Biochemist: The target is an OmpR/PhoB-type domain-containing protein from a Gammaproteobacteria bacterium: MTENAQQCSEWKDVKIDHRSRRVYCCFREIAISPREYRILELLIKNPGKVFSREEIITSVWGKKVHIGSRVIDVYVRRLRKALNSNNSCQFGIRTARSFGYSIDYIK

The starting minibinder is: HEEEEEKEEIIEPLVDVAIQFLAIKIAEEQGEEKLEDIDITETVTVKDGVTYMTATANGLTPDISAKSIYDKTVTYDGKTYKVDPGYKFTPIQ

Backbone model:
Amino acid sequence: MTENAQQCSEWKDVKIDHRSRRVYCCFREIAISPREYRILELLIKNPGKVFSREEIITSVWGKKVHIGSRVIDVYVRRLRKALNSNNSCQFGIRTARSFGYSIDYIK
Amino acid sequence: HEEEEEKEEIIEPLVDVAIQFLAIKIAEEQGEEKLEDIDITETVTVKDGVTYMTATANGLTPDISAKSIYDKTVTYDGKTYKVDPGYKFTPIQ
Repeated sequence: MTENAQQCSEWKDVKIDHRSRRVYCCFREIAISPREYRILELLIKNPGKVFSREEIITSVWGKKVHIGSRVIDVYVRRLRKALNSNNSCQFGIRTARSFGYSIDYIK
Repeated sequence: HEEEEEKEEIIEPLVDVAIQFLAIKIAEEQGEEKLEDIDITETVTVKDGVTYMTATANGLTPDISAKSIYDKTVTYDGKTYKVDPGYKFTPIQ
């Protein structure tokens, strides 16, 4: 992880350049929506922490939205697909059944 | 420069609309467990300044249109819905 004053977040093979809003997995840029980007940003800054669906909604959409908590499952599926588009990675978004999601090492 | 920003500003909210509408309808009509398996395919067309999106998941195919980021509608199963800022879908017939 790069700890200098630059505006990047990095965990394993995932890097987020916050200035350009570009996401890299295994050194290749991946295409994700702004909502998927915000979810990834939230998870990667706290590796291993399980975020509830409600916490993800509040962090990404705010408090004044009419989004069912299970909608997060749809966004997570799309994000997983994007993260695996270039090859299998040694990490992934883990489903903590009944609790929510985290980003973890899975190999 | 500004034209590219306007296109991104309209299209990306429409993807959000599609995901949220489809998730609601799939949960209502097919069951919440089906949300774990959905994969959304969307097609976008711009005609006469209006952006149209057809999105499909689990055999459901809502049509979404946007005259601006503040004026979006969804048509599904013969009903039309206005998209409110909090992603609330209000029938307008």

Structural biologist: Every structure and binding effect here is inferred by computation, not observed.

Biochemist: The first variant puts P13N and Q20N into the binder's first helix. What do they do?

Structural biologist: Pro13 has no steady contact, while Gln20 rests against target Ile67 and Val71. The variant outperforms the start in silico and becomes the parent. Asn13 grazes target Arg35, and Asn20 keeps Ile67. Binder Glu12 gains a salt bridge to Arg35, and binder Asp16 a hydrogen bond to target Trp61. Removing proline may relax the helix, but neither mutation is tested alone.

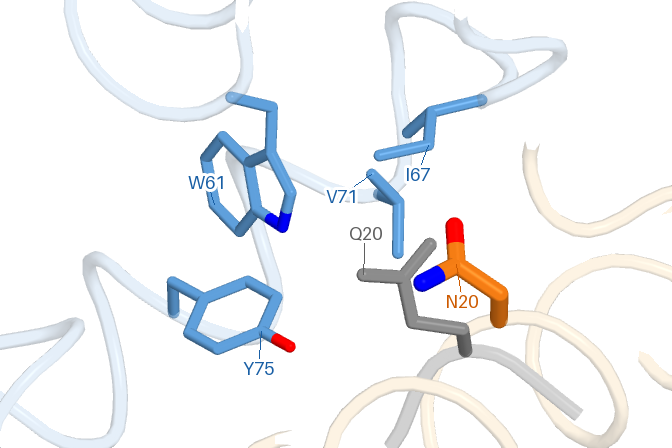
Q20N near target Trp61, Ile67, Val71 and Tyr75, with the old side chain gray, the new one orange and target residues blue. Here and below, any dashes link polar atoms that lie close in one sampled model; the description keeps to bonds found in a majority of the models.

Biochemist: What about P85A, in a loop, with K88R, in the sixth strand?

Structural biologist: Pro85 brushes target His66, and Lys88 lies against it. The predicted effect is neutral, so the parent stays. Arg88 adds a hydrogen bond to His66 while Ala85 loses touch, so small effects may cancel.

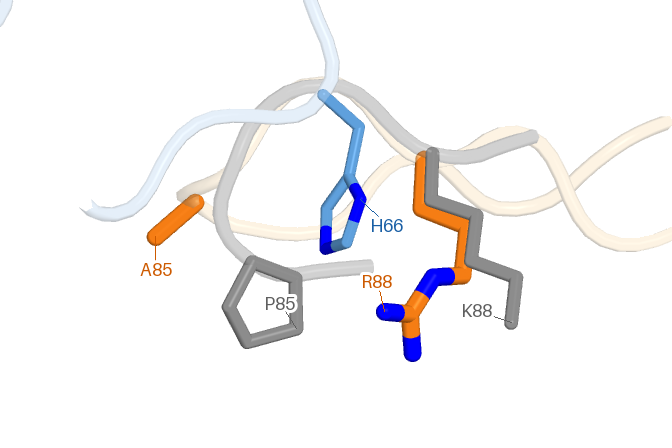
K88R and P85A beside target His66.

Biochemist: And E12K with Y87L?

Structural biologist: Helical Glu12 contacts target Pro34 and pairs with Arg35; Tyr87, in the sixth strand, covers target Trp61 and Ile67. This variant is far inferior by the score, with no reliable binding arrangement. Lysine probably repels Arg35, and leucine offers less surface than an aromatic ring. Either could be responsible.

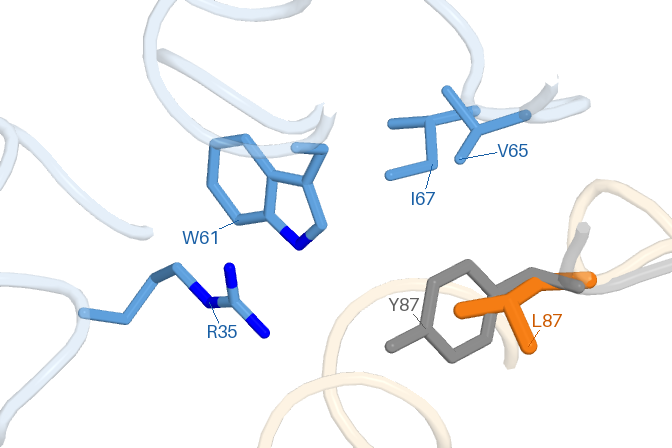
Y87L, laid onto the parent's pose, with target Arg35, Trp61, Val65 and Ile67.

Biochemist: How does L35F fare with E42F?

Structural biologist: Loop residue Leu35 leans on target Arg70 and Val74, and Glu42, in the first strand, forms a salt bridge with target Arg78. The predicted effect is strongly negative, and the binder's placement becomes uncertain. Phenylalanine cannot replace that charge pair, and may also be awkward at 35.

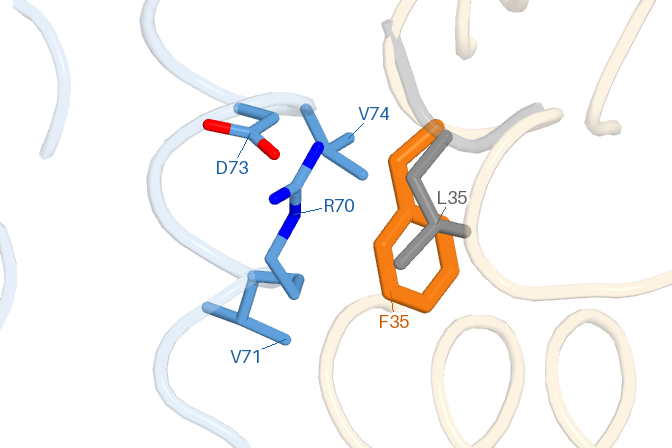
L35F near target Arg70, Val71, Asp73 and Val74.

Biochemist: Suppose we take I19T and I38V.

Structural biologist: Helical Ile19 sits against target Val74, Tyr75 and Arg78. Loop residue Ile38 touches Val74 and makes a backbone hydrogen bond to target Arg77. The pair underperforms in silico. Val38 preserves those contacts, but Thr19 no longer reaches Arg78. Binder Glu12 also loses its salt bridge, and binder Ile40 its backbone bond to Arg78. Smaller side chains probably cover this greasy patch less well.

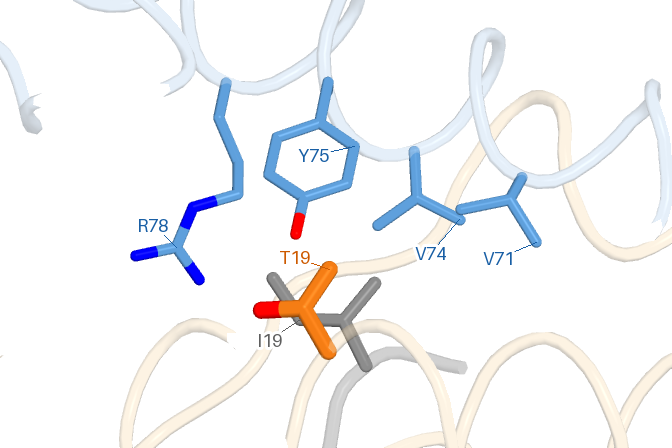
I19T near target Val71, Val74, Tyr75 and Arg78.

Biochemist: What happens when L35F accompanies I40M?

Structural biologist: Leu35 touches target Arg70 and Val74, and Ile40, also in the loop, has that backbone bond to Arg78. The variant is inferior by the score. Met40 retains the bond, while Phe35 keeps only Arg70. Losing Val74 may outweigh any relief as binder Glu36 moves away from the like-charged target Asp73, though methionine could contribute too.

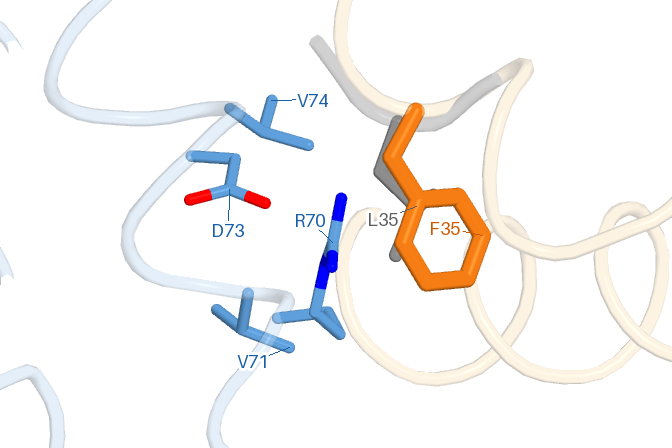
L35F with target Arg70, Val71, Asp73 and Val74.

Biochemist: And the loop mutations E32Q and E33R?

Structural biologist: Glu32 lies against target Arg70, which Glu33 only skims. The predicted effect is negative, and no dependable complex emerges. Removing acids and adding a positive charge beside an arginine plausibly weakens the modelled attraction.

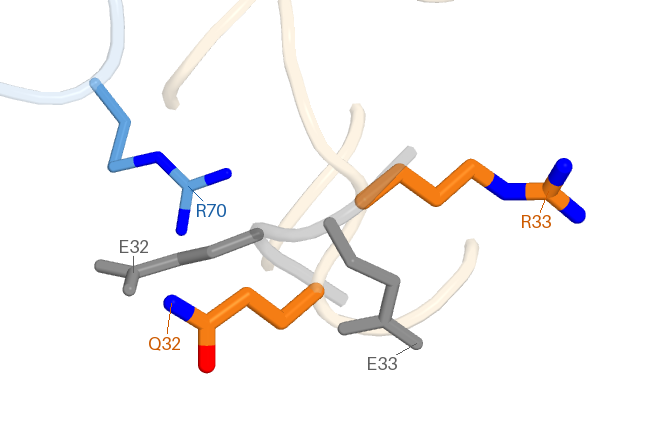
E32Q and E33R, laid onto the parent's pose, beside target Arg70.

Biochemist: What does I19D do alone?

Structural biologist: It replaces the isoleucine covering target Val74, Tyr75 and Arg78. The variant underperforms badly in silico, without a trustworthy placement. Despite the nearby arginine, this spot apparently needs a nonpolar side chain, since burying aspartate means stripping water from a charge.

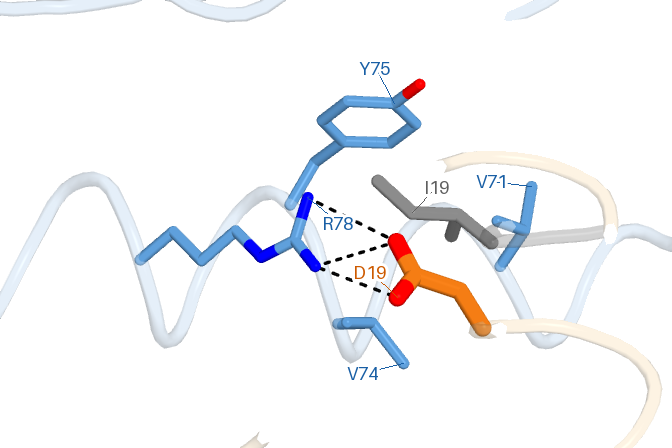
I19D among target Val71, Val74, Tyr75 and Arg78.

Biochemist: Where do A23L and I40V lead?

Structural biologist: Helical Ala23 scarcely reaches target Val71, and Ile40 bonds to Arg78 through the backbone. This variant is far superior by the score and becomes the parent. Leu23 spans target Arg70, Val71 and Val74, while Val40 keeps its bond and touches Val74. Binder Asn13 and Asn20 gain hydrogen bonds to target Arg35 and the Gly68 backbone, respectively, although binder Glu36 loses its salt bridge to Arg70 and Ile38 its bond to Arg77. Leucine probably fills empty hydrophobic space, but the credit belongs to the pair.

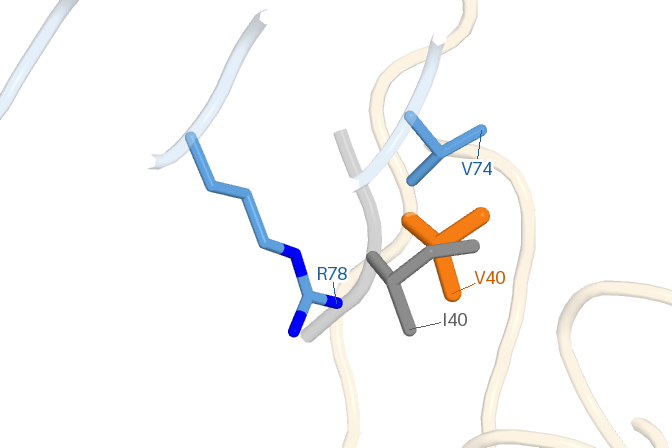
I40V beside target Val74 and Arg78.

Biochemist: What about K82A, in the fifth strand?

Structural biologist: Lys82 has no lasting target contact. The predicted effect is positive, and the mutation is carried forward. Ala82 makes no steady contact either. Elsewhere, binder Val15 meets target Tyr75, Asp16 settles against Arg35, and Asn20 bonds to the His66 backbone, while Asn13 loses its hydrogen bond and Val40 leaves Val74. These shifts don't clearly explain the gain; less positive charge may suit this basic surface.

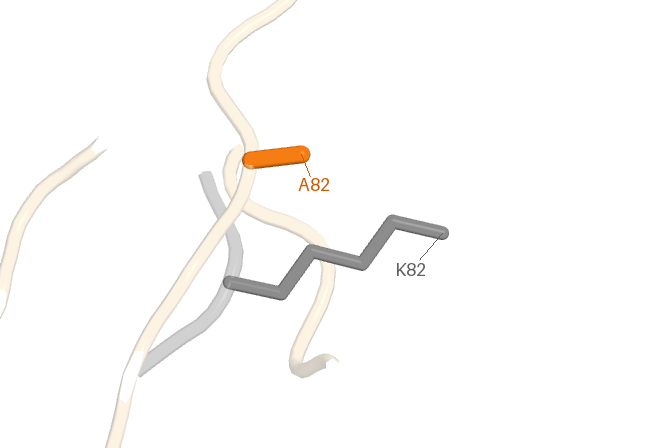
K82A, with no target residue close enough to draw.

Biochemist: How about V15H with D37E?

Structural biologist: Helical Val15 touches target Tyr75, and loop residue Asp37 forms a salt bridge with target Arg77. The variant is level by the score, so the parent remains. Both new residues only graze those partners, suggesting that neither contact is decisive.

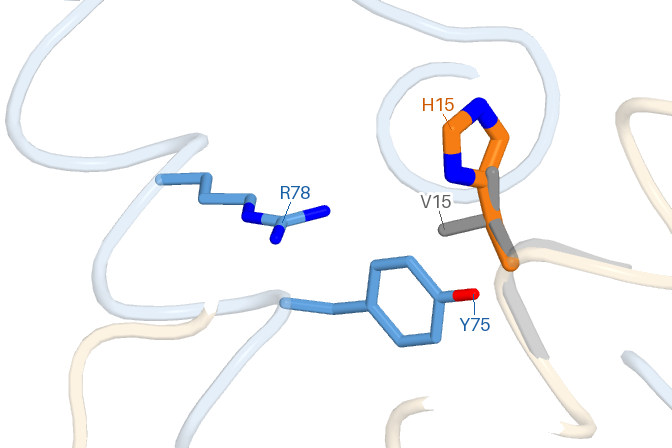
V15H near target Tyr75 and Arg78.

Biochemist: And L23P together with E42D?

Structural biologist: Leu23 covers target Arg70, Val71 and Val74, while Glu42 pairs with Arg78. In silico, the variant underperforms severely and finds no convincing fit. Proline likely distorts the helix, and the shorter aspartate may fall short of Arg78; their effects cannot be separated.

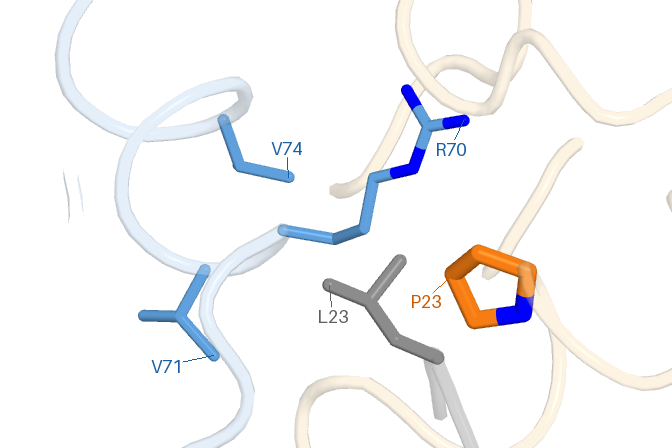
L23P, laid onto the parent's pose, with target Arg70, Val71 and Val74.

Biochemist: What does E42K do by itself?

Structural biologist: It reverses the charge that pairs with target Arg78. The predicted effect is negative. Lys42 finds no stable partner, binder Val15 leaves Tyr75, and binder Asp39 loses its salt bridge to Arg77. This isolated mutation suggests that the glutamate's charge pair is useful.

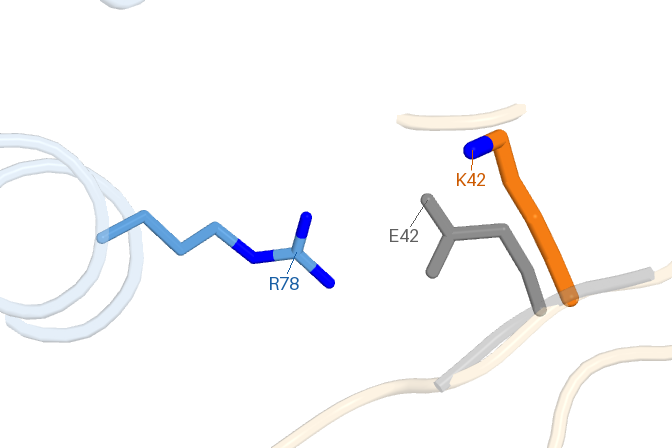
E42K beside target Arg78.

Biochemist: What comes of D37W and V40Y?

Structural biologist: Asp37 pairs with target Arg77, and Val40 has the backbone bond to Arg78. By the score, the variant is far inferior. Trp37 touches Arg77 without a salt bridge, and Tyr40 lies against Val74 and Arg78 without the backbone bond. Binder Leu23 loses Val74, and Asn20 its bond to His66. Although some new contacts appear, the bulky rings seem to shift the binder out of place.

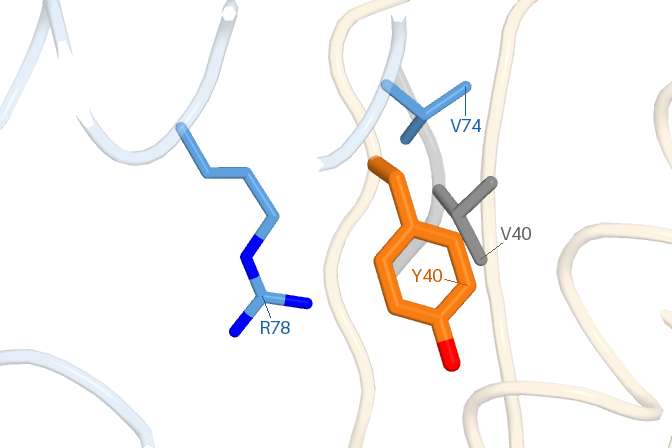
V40Y near target Val74 and Arg78.

Biochemist: And D37E on its own?

Structural biologist: Asp37 rests against target Arg77 in a salt bridge. The predicted effect is negligible, leaving the parent in place. Glu37 preserves both interactions, so either acid seems to serve.

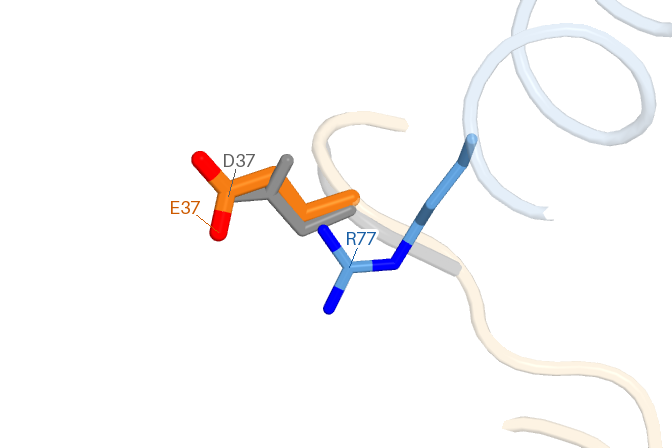
D37E beside target Arg77.

Biochemist: How does I19T combine with D37Y?

Structural biologist: In this parent, Ile19 touches target Val71, Val74 and Tyr75, and Asp37 pairs with Arg77. The variant underperforms by a wide margin in silico. Thr19 loses Tyr75, Tyr37 hardly reaches Arg77, and binder Asp39 also loses its bridge to that arginine. Binder Asn20 gives up its His66 bond too. Thinner hydrophobic cover and lost charge pairing may both contribute.

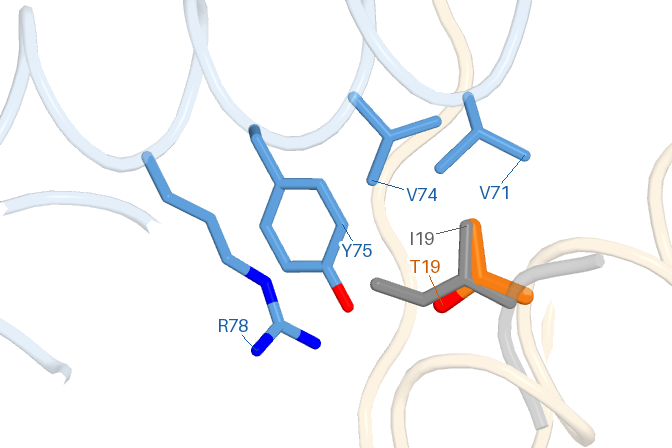
I19T among target Val71, Val74, Tyr75 and Arg78.

Biochemist: What about D16R with I19E?

Structural biologist: Helical Asp16 forms a salt bridge with target Arg35 and hydrogen bonds with Trp61 and Tyr75; Ile19 covers Val71, Val74 and Tyr75. The predicted effect is sharply negative, with no credible docking arrangement. Arginine probably disrupts that polar network, while glutamate puts charge on the hydrophobic patch, as aspartate does.

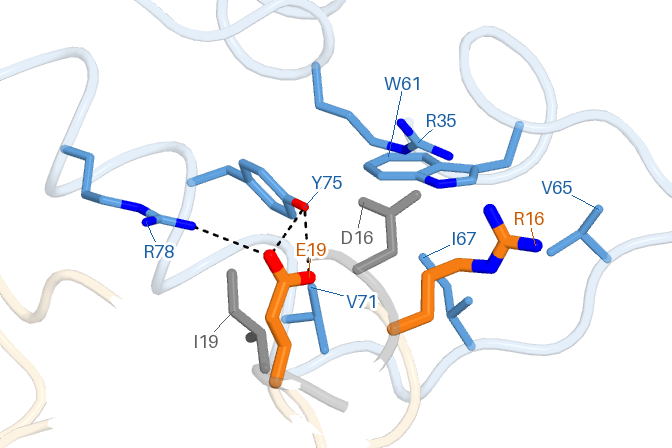
D16R and I19E near target Arg35, Trp61, Val71, Tyr75 and Arg78.

Biochemist: Which design is best overall?

Structural biologist: The one carrying P13N, Q20N, A23L, I40V and K82A. It is far superior to the start by the score, with a confidently predicted interface: HEEEEEKEEIIENLVDVAINFLLIKIAEEQGEEKLEDIDVTETVTVKDGVTYMTATANGLTPDISAKSIYDKTVTYDGKTYAVDPGYKFTPIQ

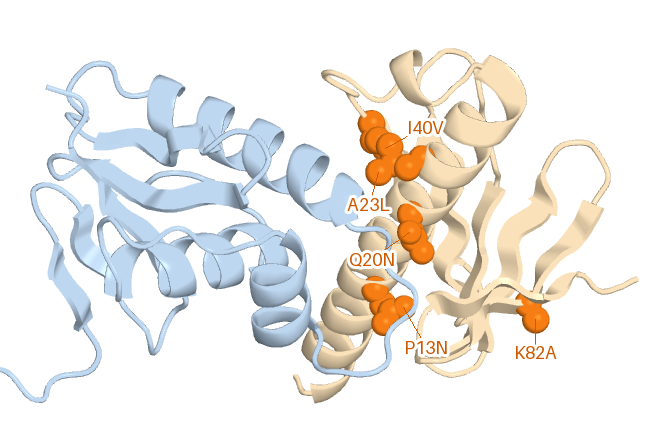
The final complex, with the target pale blue, the binder pale orange and side chains that differ from the start as orange spheres.

Biochemist: So what does this target want from a binder?

Structural biologist: The predictions favor a hydrophobic center bordered by acids. Binder Ile19, Leu23 and Ile38 cover the patch around target Val71, Val74 and Tyr75. Binder Glu12 and Asp16 meet target Arg35, with Asp16 also bonding to Trp61 and Tyr75. Binder Asp39 pairs with target Arg77 and Lys81, binder Glu42 pairs with target Arg78, and either acid serves at binder position 37.

Binder Asn20 bonds to the backbone of target His66 and Gly68, and the aromatic binder Tyr87 covers target Trp61, Val65 and Ile67. Compact Val40 accompanies a backbone bond to target Arg78, while binder positions 15, 85 and 88 appear more tolerant.

The predictions disfavor polar or charged residues at binder position 19, positive charges facing the target's arginines, proline at 23, and bulky rings at 35, 37 and 40. Much of this rests on paired mutations; the clearest isolated evidence supports keeping Ile19 and Glu42 and replacing Lys82 with alanine.